# Tuning an antibody against a Kocuria LuxR-type protein

The target is an HTH luxR-type domain-containing protein from Kocuria, and the sequence used may cover just one domain. Such helix-turn-helix domains typically bind DNA.

Target sequence: MSSGARDVTPDRLAGLSDREHEVAEGVARDLSNTRIAQDLYLSAPAVKTHVGRIVTELGIDNRVRLAIRVLESRQETTSG

The binder is an antibody Fv, made of heavy and light variable domains.

Starting design: VH: EVQLVESGGGLVQPGGSLRLSCAASGYTFTSYFMNWVRQAPGKGLEWVGMISVARSSARYNQKFKDRFTISVDKSKNTLYLQMNSLRAEDTAVYYCARSLDEYNPPTLAYWGQGTLVTVSS VL: DIQMTQSPSSLSASVGDRVTITCRASKTIKDYLAWYQQKPGKAPKLLIYSASTLQSGVPSRFSGSGSGTDFTLTISSLQPEDFATYYCQQTDSLPLTFGQGTKVEIK

Folding the sequences together gives this model.
Amino acid sequence: MSSGARDVTPDRLAGLSDREHEVAEGVARDLSNTRIAQDLYLSAPAVKTHVGRIVTELGIDNRVRLAIRVLESRQETTSG
Amino acid sequence: EVQLVESGGGLVQPGGSLRLSCAASGYTFTSYFMNWVRQAPGKGLEWVGMISVARSSARYNQKFKDRFTISVDKSKNTLYLQMNSLRAEDTAVYYCARSLDEYNPPTLAYWGQGTLVTVSS
Amino acid sequence: DIQMTQSPSSLSASVGDRVTITCRASKTIKDYLAWYQQKPGKAPKLLIYSASTLQSGVPSRFSGSGSGTDFTLTISSLQPEDFATYYCQQTDSLPLTFGQGTKVEIK
Repeated sequence: MSSGARDVTPDRLAGLSDREHEVAEGVARDLSNTRIAQDLYLSAPAVKTHVGRIVTELGIDNRVRLAIRVLESRQETTSG
Repeated sequence: EVQLVESGGGLVQPGGSLRLSCAASGYTFTSYFMNWVRQAPGKGLEWVGMISVARSSARYNQKFKDRFTISVDKSKNTLYLQMNSLRAEDTAVYYCARSLDEYNPPTLAYWGQGTLVTVSS
Repeated sequence: DIQMTQSPSSLSASVGDRVTITCRASKTIKDYLAWYQQKPGKAPKLLIYSASTLQSGVPSRFSGSGSGTDFTLTISSLQPEDFATYYCQQTDSLPLTFGQGTKVEIK
């Protein structure tokens, strides 16, 4: 199906895979890599690798900024 | 050498139950994720579920919710699939598979040869 | 759920041919993709993981490429032992899902 222009709120997490979204959500909840791994049946090293890929993809440089980006994406529609 | 050997398949009536086993050897059993994958005759591959052996914590394809249970016995290096309320469409070869490494738990590097489950009257 | 669509469903080729099989994901899975080979009566065998990394012991005529939603398995020079069915699998998210398979027949 094709339609004309859509009203699309910018997705601050655009380009992330489903797994990467789940990891980013865990980071925003201030979970350790070990706890994220347990929740997502990954290993802690795998989570660390995912976090590294996510911060690079989003053009940010650390875990704290990732958490902030996730929180911003949840709130972007309320400022309208 | 990593070896995985499934057993416990056979003929079962609809509504019946069956427990499959997968004996693992040649590696540290608790260091990897284990999976069950099935293949109906002449059909493709379907993921049933996976378990973190270290945590004994499993996740399932929702298609099998409430009928199938994955568990491990760490002392015997054995993975199990308990199947209840079996239906004709559950007829398949069931494979156990071990994850590639700690970085790639969903990637299935080592497979057993499978055990056939036939569900028919 | 992430659907994986393979094409073609089957193909015939001669020994020595270059064979290309494609796999398309219904949403981006980046490089979280594996390829398996399955010969009749046998279990699947891992060929490639992370879209392009060759598993140990797999002949170098096998290669994988792609990222995002479109992926390719290539056999650079088909050998008689390559007669098999090939499956892609997304390794990104649960439930883990496979393509429907591509049967390669040797003429």

The site spans helices and loops, with a largely charged patch around Asp18, Arg19, Glu20, His50 and Arg53, and a second stretch from Gln38 to Ala46. Binder residues carry H: or L: for the heavy or light chain, while target residues have no prefix. Numbering runs sequentially along each chain, without an antibody numbering scheme.

All structures and outcomes here are computational predictions, with no binding measurements behind them. Each trial modifies the current lead, initially the starting design, and is compared with it.

## H:p.Met50Ile

What does a branched side chain do in place of H:Met50, a CDR-H2 residue that only grazes Tyr41?

The change is favored by the calculation and enters the current lead. H:Ile50 packs against Tyr41, probably because its compact, less flexible shape offers the ring a firmer hydrophobic surface. Elsewhere, L:Lys30 gains a hydrogen bond to the Gly15 backbone.

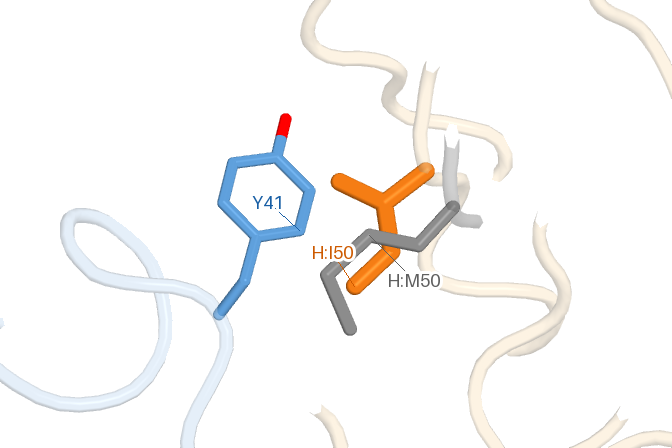
H:p.Met50Ile beside Tyr41, with the old side chain gray, the new one orange and target residues blue. Throughout, dashed lines are the polar contacts of just the one model drawn; the discussion ignores those that don't recur across predictions.

## L:p.Thr28Gln

In CDR-L1, L:Thr28 brushes Gly15, Leu16, Ser17 and Asp18. How does the longer glutamine fare?

It is computed to be unfavorable, and threonine stays. Glutamine merely skims the first three residues, while neighboring L:Lys27 stops packing against Asp18. The extra length seems to disturb a neighbor without finding a partner of its own.

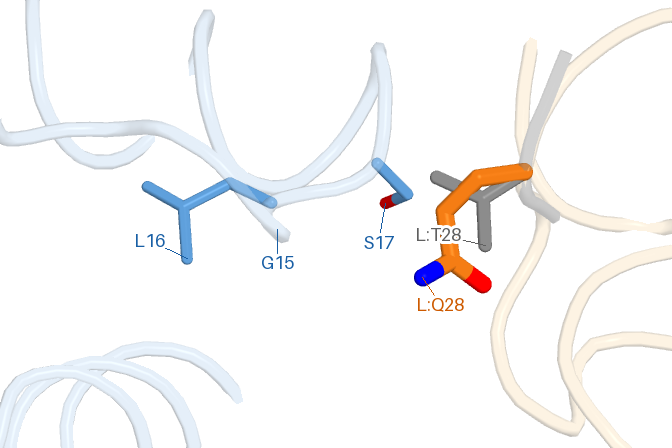
L:p.Thr28Gln near Gly15, Leu16 and Ser17.

## L:p.Asp31Tyr

L:Asp31, also in CDR-L1, forms a salt bridge with Arg53. What happens with tyrosine here?

The change is predicted to be strongly deleterious and is dropped. No reliable binding arrangement emerges, so any explanation is tentative, but a bulky neutral ring may fit poorly where a small acid faced the arginine.

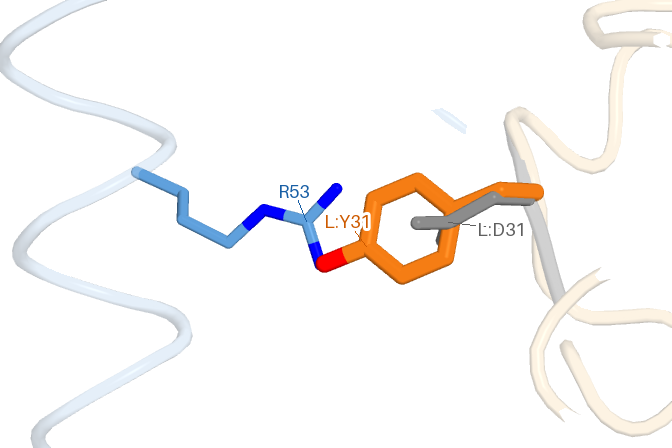
L:p.Asp31Tyr near Arg53, overlaid on the earlier design's pose.

## H:p.Phe33Ser

H:Phe33 in CDR-H1 rests against Tyr41 and Leu42. What if it shrinks to serine?

Serine is heavily disfavored by the calculation, leaving the current lead unchanged. The complex becomes uncertain. Serine plausibly gives up the ring's packing while being too short to offer another interaction in return.

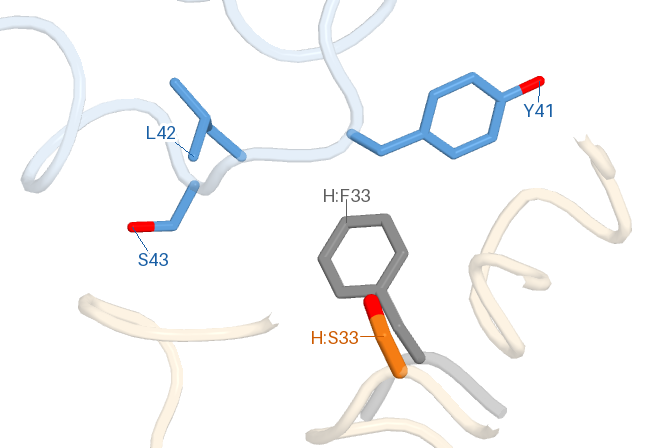
H:p.Phe33Ser with Tyr41, Leu42 and Ser43.

## H:p.Ala58Gly/L:p.Asp92Tyr

H:Ala58 in CDR-H2 hydrogen-bonds to Tyr41 through its backbone. L:Asp92 in CDR-L3 bonds to Ser17 and the backbones of Asp18 and Arg19, and also meets Arg19 through packing and its own backbone. What follows when they become glycine and tyrosine, respectively?

The pair is computed to be highly unfavorable and is discarded, with no trustworthy pose. Tyrosine is unlikely to reproduce the aspartate's hydrogen-bond network, and glycine may loosen its loop, but their effects cannot be separated.

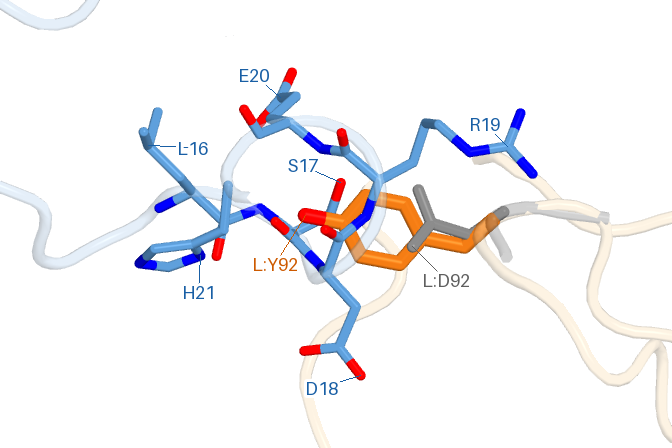
L:p.Asp92Tyr beside the stretch from Leu16 to His21, overlaid on the earlier design's pose.

## L:p.Tyr32His

L:Tyr32 in CDR-L1 lies against His50 and hydrogen-bonds to Arg53. How does histidine compare?

It is predicted to be severely deleterious, so tyrosine remains. The antibody can no longer be placed with confidence. A smaller, more polar ring may cover too little of the surface around His50.

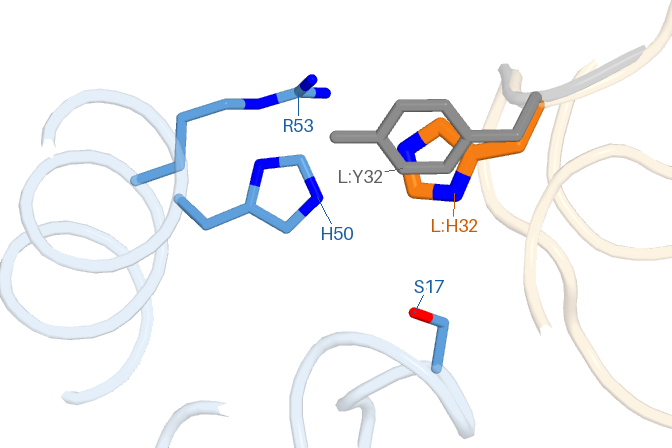
L:p.Tyr32His near Ser17, His50 and Arg53, overlaid on the earlier design's pose.

## H:p.Ser52Gln/L:p.Lys30Ser

H:Ser52 in CDR-H2 sits against Tyr41. L:Lys30 in CDR-L1 packs on Glu20, forms salt bridges with Glu20 and Glu57, and bonds to the Gly15 backbone. What comes of lengthening the first to glutamine and shortening the second to serine?

The combination is disfavored by the calculation, and neither change is kept. H:Gln52 only grazes Leu42, and L:Ser30 makes just a hydrogen bond to Glu20. L:Tyr32 gains packing on Glu20 but loses its bond to Arg53. Lost charge pairing and lost Tyr41 packing could both contribute.

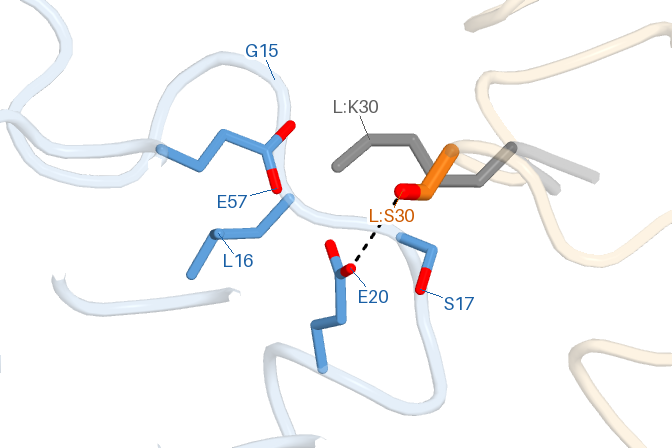
L:p.Lys30Ser with Gly15, Leu16, Ser17, Glu20 and Glu57.

## H:p.Phe33Asp

What does aspartate do in place of H:Phe33, the ring that contacts Tyr41 and Leu42?

The result is computed to be very unfavorable, and the change is rejected. No dependable pose is found. Burying a negative charge beside these uncharged residues would probably be costly, on top of the lost packing.

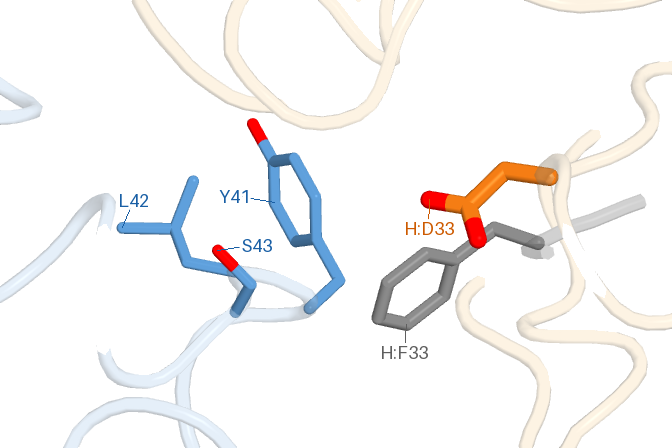
H:p.Phe33Asp with Tyr41, Leu42 and Ser43.

## L:p.Tyr32Ile

L:Tyr32 still contacts His50 and bonds to Arg53. What if it becomes isoleucine, hydrophobic but without a ring?

Isoleucine is strongly disfavored by the calculation and is set aside. The binding geometry is again unresolved. Together with the histidine result, this suggests that the position needs a broad aromatic face, which hydrophobicity alone cannot replace.

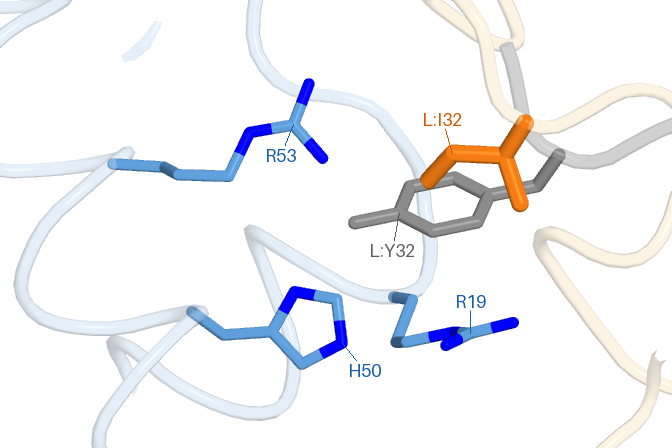
L:p.Tyr32Ile near Arg19, His50 and Arg53.

## L:p.Asp31Glu

L:Asp31 pairs with Arg53. What is the effect of glutamate, the same charge on a longer arm?

The change is predicted to be deleterious, so aspartate is retained. The salt bridge survives and H:Glu102 gains packing on Ser43, but L:Leu94 loses its contact with Tyr41. The longer side chain may nudge the whole antibody, which would mean that fit matters here beyond charge.

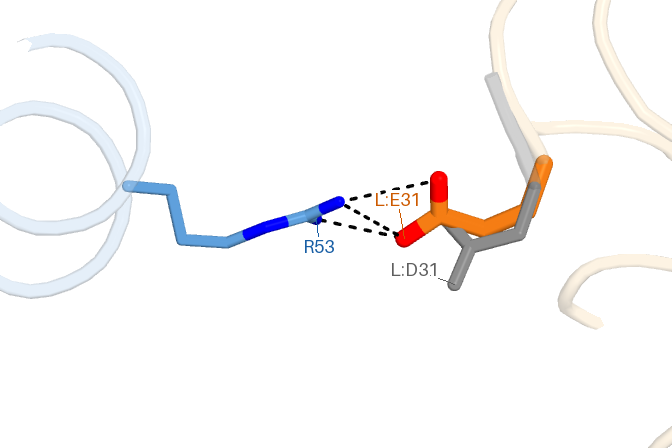
L:p.Asp31Glu beside Arg53.

## H:p.Ser57Trp

H:Ser57 in CDR-H2 hydrogen-bonds to Tyr41 through both its backbone and its side chain. How does tryptophan behave here?

It is computed to be sharply unfavorable and goes no further. With no credible pose to inspect, crowding is a reasonable guess: the large ring may keep this loop from approaching Tyr41.

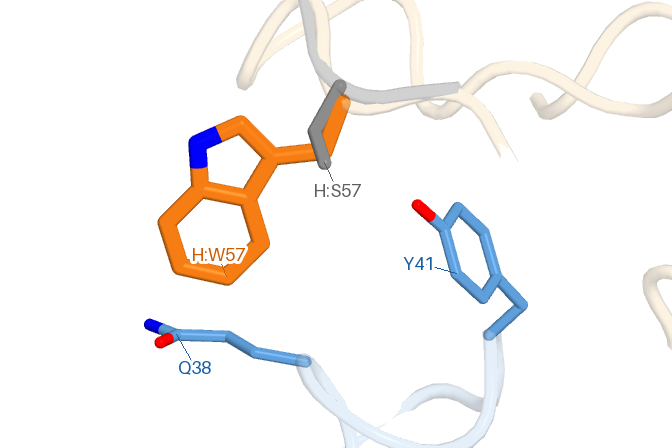
H:p.Ser57Trp near Gln38 and Tyr41, overlaid on the earlier design's pose.

## H:p.Phe33Asn

H:Phe33 continues to pack against Tyr41 and Leu42. What does asparagine make of that spot?

The change is predicted to be beneficial and joins H:Ile50 in the current lead. H:Asn33 trades the packing for a hydrogen bond to the Tyr41 backbone. A likely reading is that its neutral amide can donate to a backbone carbonyl, which aspartate cannot normally do and serine may be too short to reach. Similar shapes can carry very different chemistry.

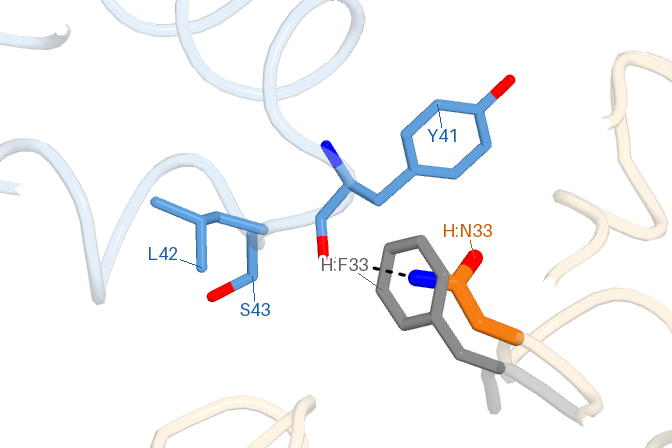
H:p.Phe33Asn with Tyr41, Leu42 and Ser43.

## H:p.Pro106Tyr

H:Pro106 in CDR-H3 touches Leu42. What happens when tyrosine takes its place?

The change is predicted to be roughly neutral and is not adopted. H:Tyr106 packs against Arg19, Tyr41 and Leu42 and bonds to the Leu40 backbone, while H:Tyr103 gains contact with Ala46. However, L:Asp31 loses its salt bridge to Arg53, and L:Tyr32 its hydrogen bond to the same residue. Gains and losses appear to cancel.

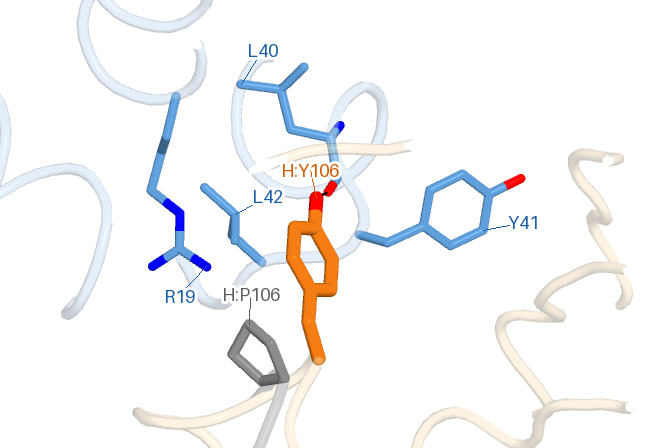
H:p.Pro106Tyr among Arg19, Leu40, Tyr41 and Leu42.

## H:p.Ile50Tyr

H:Ile50 packs against Tyr41. How does an aromatic ring do in the same place?

Tyrosine is heavily disfavored by the calculation, and isoleucine stays. The prediction yields no convincing complex. The space seems to accept methionine and suit isoleucine, but may be too tight for a rigid ring.

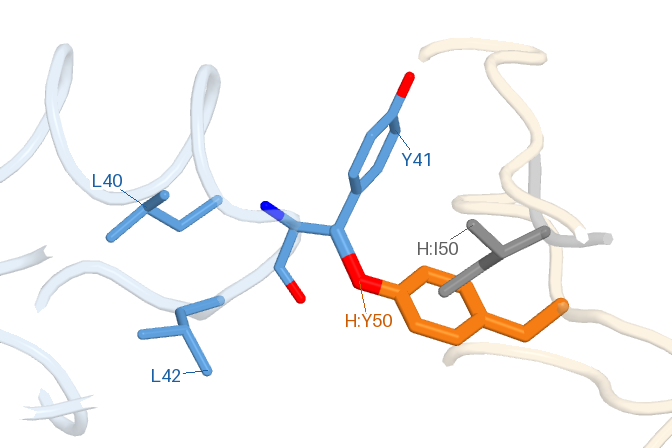
H:p.Ile50Tyr near Leu40, Tyr41 and Leu42.

## H:p.Ser57Ala

H:Ser57 bonds to Tyr41 through its hydroxyl as well as its backbone. What happens when alanine removes the hydroxyl?

The change is computed to make little difference, and the current lead keeps serine. H:Ala57 preserves the backbone bond and loses the other. Given the tryptophan result, small size probably matters more here than the hydroxyl.

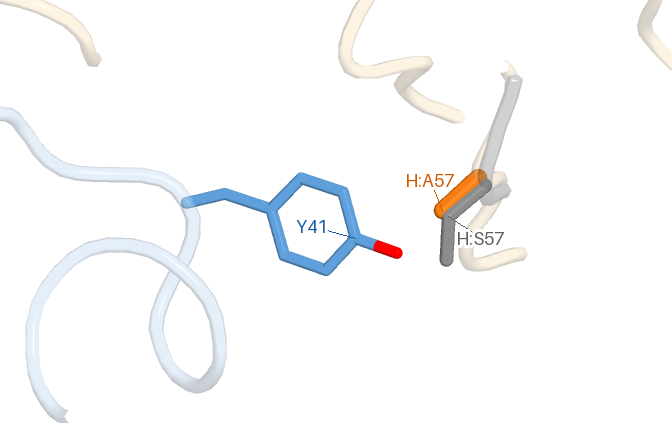
H:p.Ser57Ala beside Tyr41.

## H:p.Ser52Trp

H:Ser52 lies directly against Tyr41. What does tryptophan bring to this contact?

It is predicted to be strongly deleterious and is left behind. The pose becomes unreliable, perhaps because there is little spare room beside Tyr41. The earlier glutamine result fits that idea, although it came with a second change.

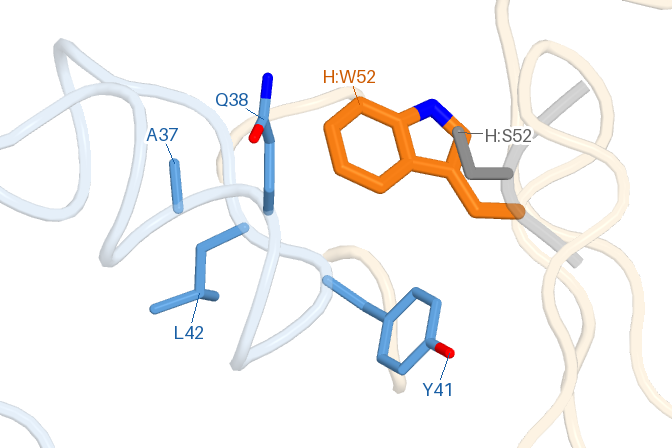
H:p.Ser52Trp near Ala37, Gln38, Tyr41 and Leu42.

## H:p.Pro106Phe/L:p.Tyr32Trp

H:Pro106 contacts Leu42. In the current lead, L:Tyr32 packs against Arg19 and His50 and hydrogen-bonds to His50 and Arg53. What results from phenylalanine at the first position and tryptophan at the second?

The pair is computed to be favorable, and both changes are carried forward. H:Phe106 packs against Arg19, Tyr41 and Leu42, and H:Tyr103 gains contact with Ala46. L:Trp32 keeps the packing on Arg19 and His50 without the hydrogen bonds, and the salt bridge from L:Asp31 to Arg53 disappears. Broader aromatic contact plausibly outweighs the polar losses, but neither change was tried alone, so neither can claim the credit.

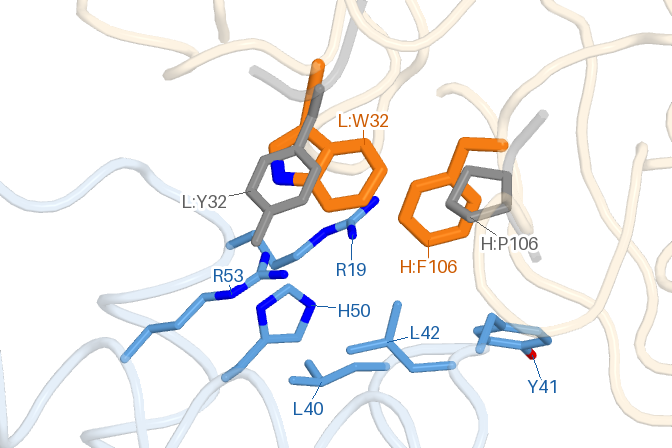
H:p.Pro106Phe/L:p.Tyr32Trp with Arg19, Leu40, Tyr41, Leu42, His50 and Arg53.

## The resulting design

The best design overall carries H:p.Phe33Asn/H:p.Met50Ile/H:p.Pro106Phe/L:p.Tyr32Trp. It is strongly favored by the calculation over the starting design, and its interface is predicted with confidence.

Final design: VH: EVQLVESGGGLVQPGGSLRLSCAASGYTFTSYNMNWVRQAPGKGLEWVGIISVARSSARYNQKFKDRFTISVDKSKNTLYLQMNSLRAEDTAVYYCARSLDEYNPFTLAYWGQGTLVTVSS VL: DIQMTQSPSSLSASVGDRVTITCRASKTIKDWLAWYQQKPGKAPKLLIYSASTLQSGVPSRFSGSGSGTDFTLTISSLQPEDFATYYCQQTDSLPLTFGQGTKVEIK

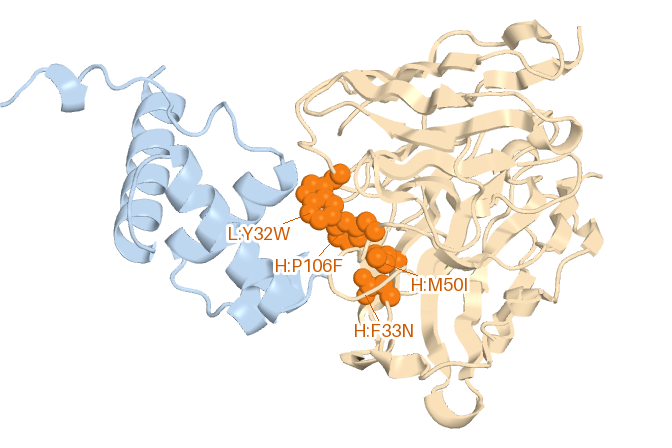
The whole final complex, with the target pale blue, the binder pale orange and side chains that differ from the start as orange spheres.

## What this target wants from a binder

The predictions favor a close fit around Tyr41: a neutral amide at H:33 to bond with its backbone, a branched aliphatic side chain at H:50, and small residues at H:52 and H:57. The backbones of H:Ser57 and H:Ala58 add hydrogen bonds, while H:Arg59 and L:Leu94 add packing. Alongside, H:Arg55 holds Gln38, and CDR-H3 covers Leu42, Ser43, Pro45 and Ala46.

Around Arg19 and His50, they favor a large aromatic at L:32, with the best result coming from tryptophan paired with phenylalanine at H:106, which spans Arg19, Tyr41 and Leu42. The modelled polar anchors are L:Asp92 against Ser17, Asp18 and Arg19, L:Lys27 against Asp18, and L:Lys30 against Glu20 and Glu57. These look worth preserving, though L:Asp92 and L:Lys30 were changed only in pairs and L:Lys27 not at all. Aspartate is preferred to glutamate or tyrosine at L:31, even though the best design does without its salt bridge.

The predictions argue against bulky rings at H:50, H:52 and H:57, serine or aspartate at H:33, histidine or isoleucine at L:32, and glutamine at L:28. Extra bulk appears to suit this target only where there is room for it, and the CDR-H2 face against Tyr41 seems to have very little.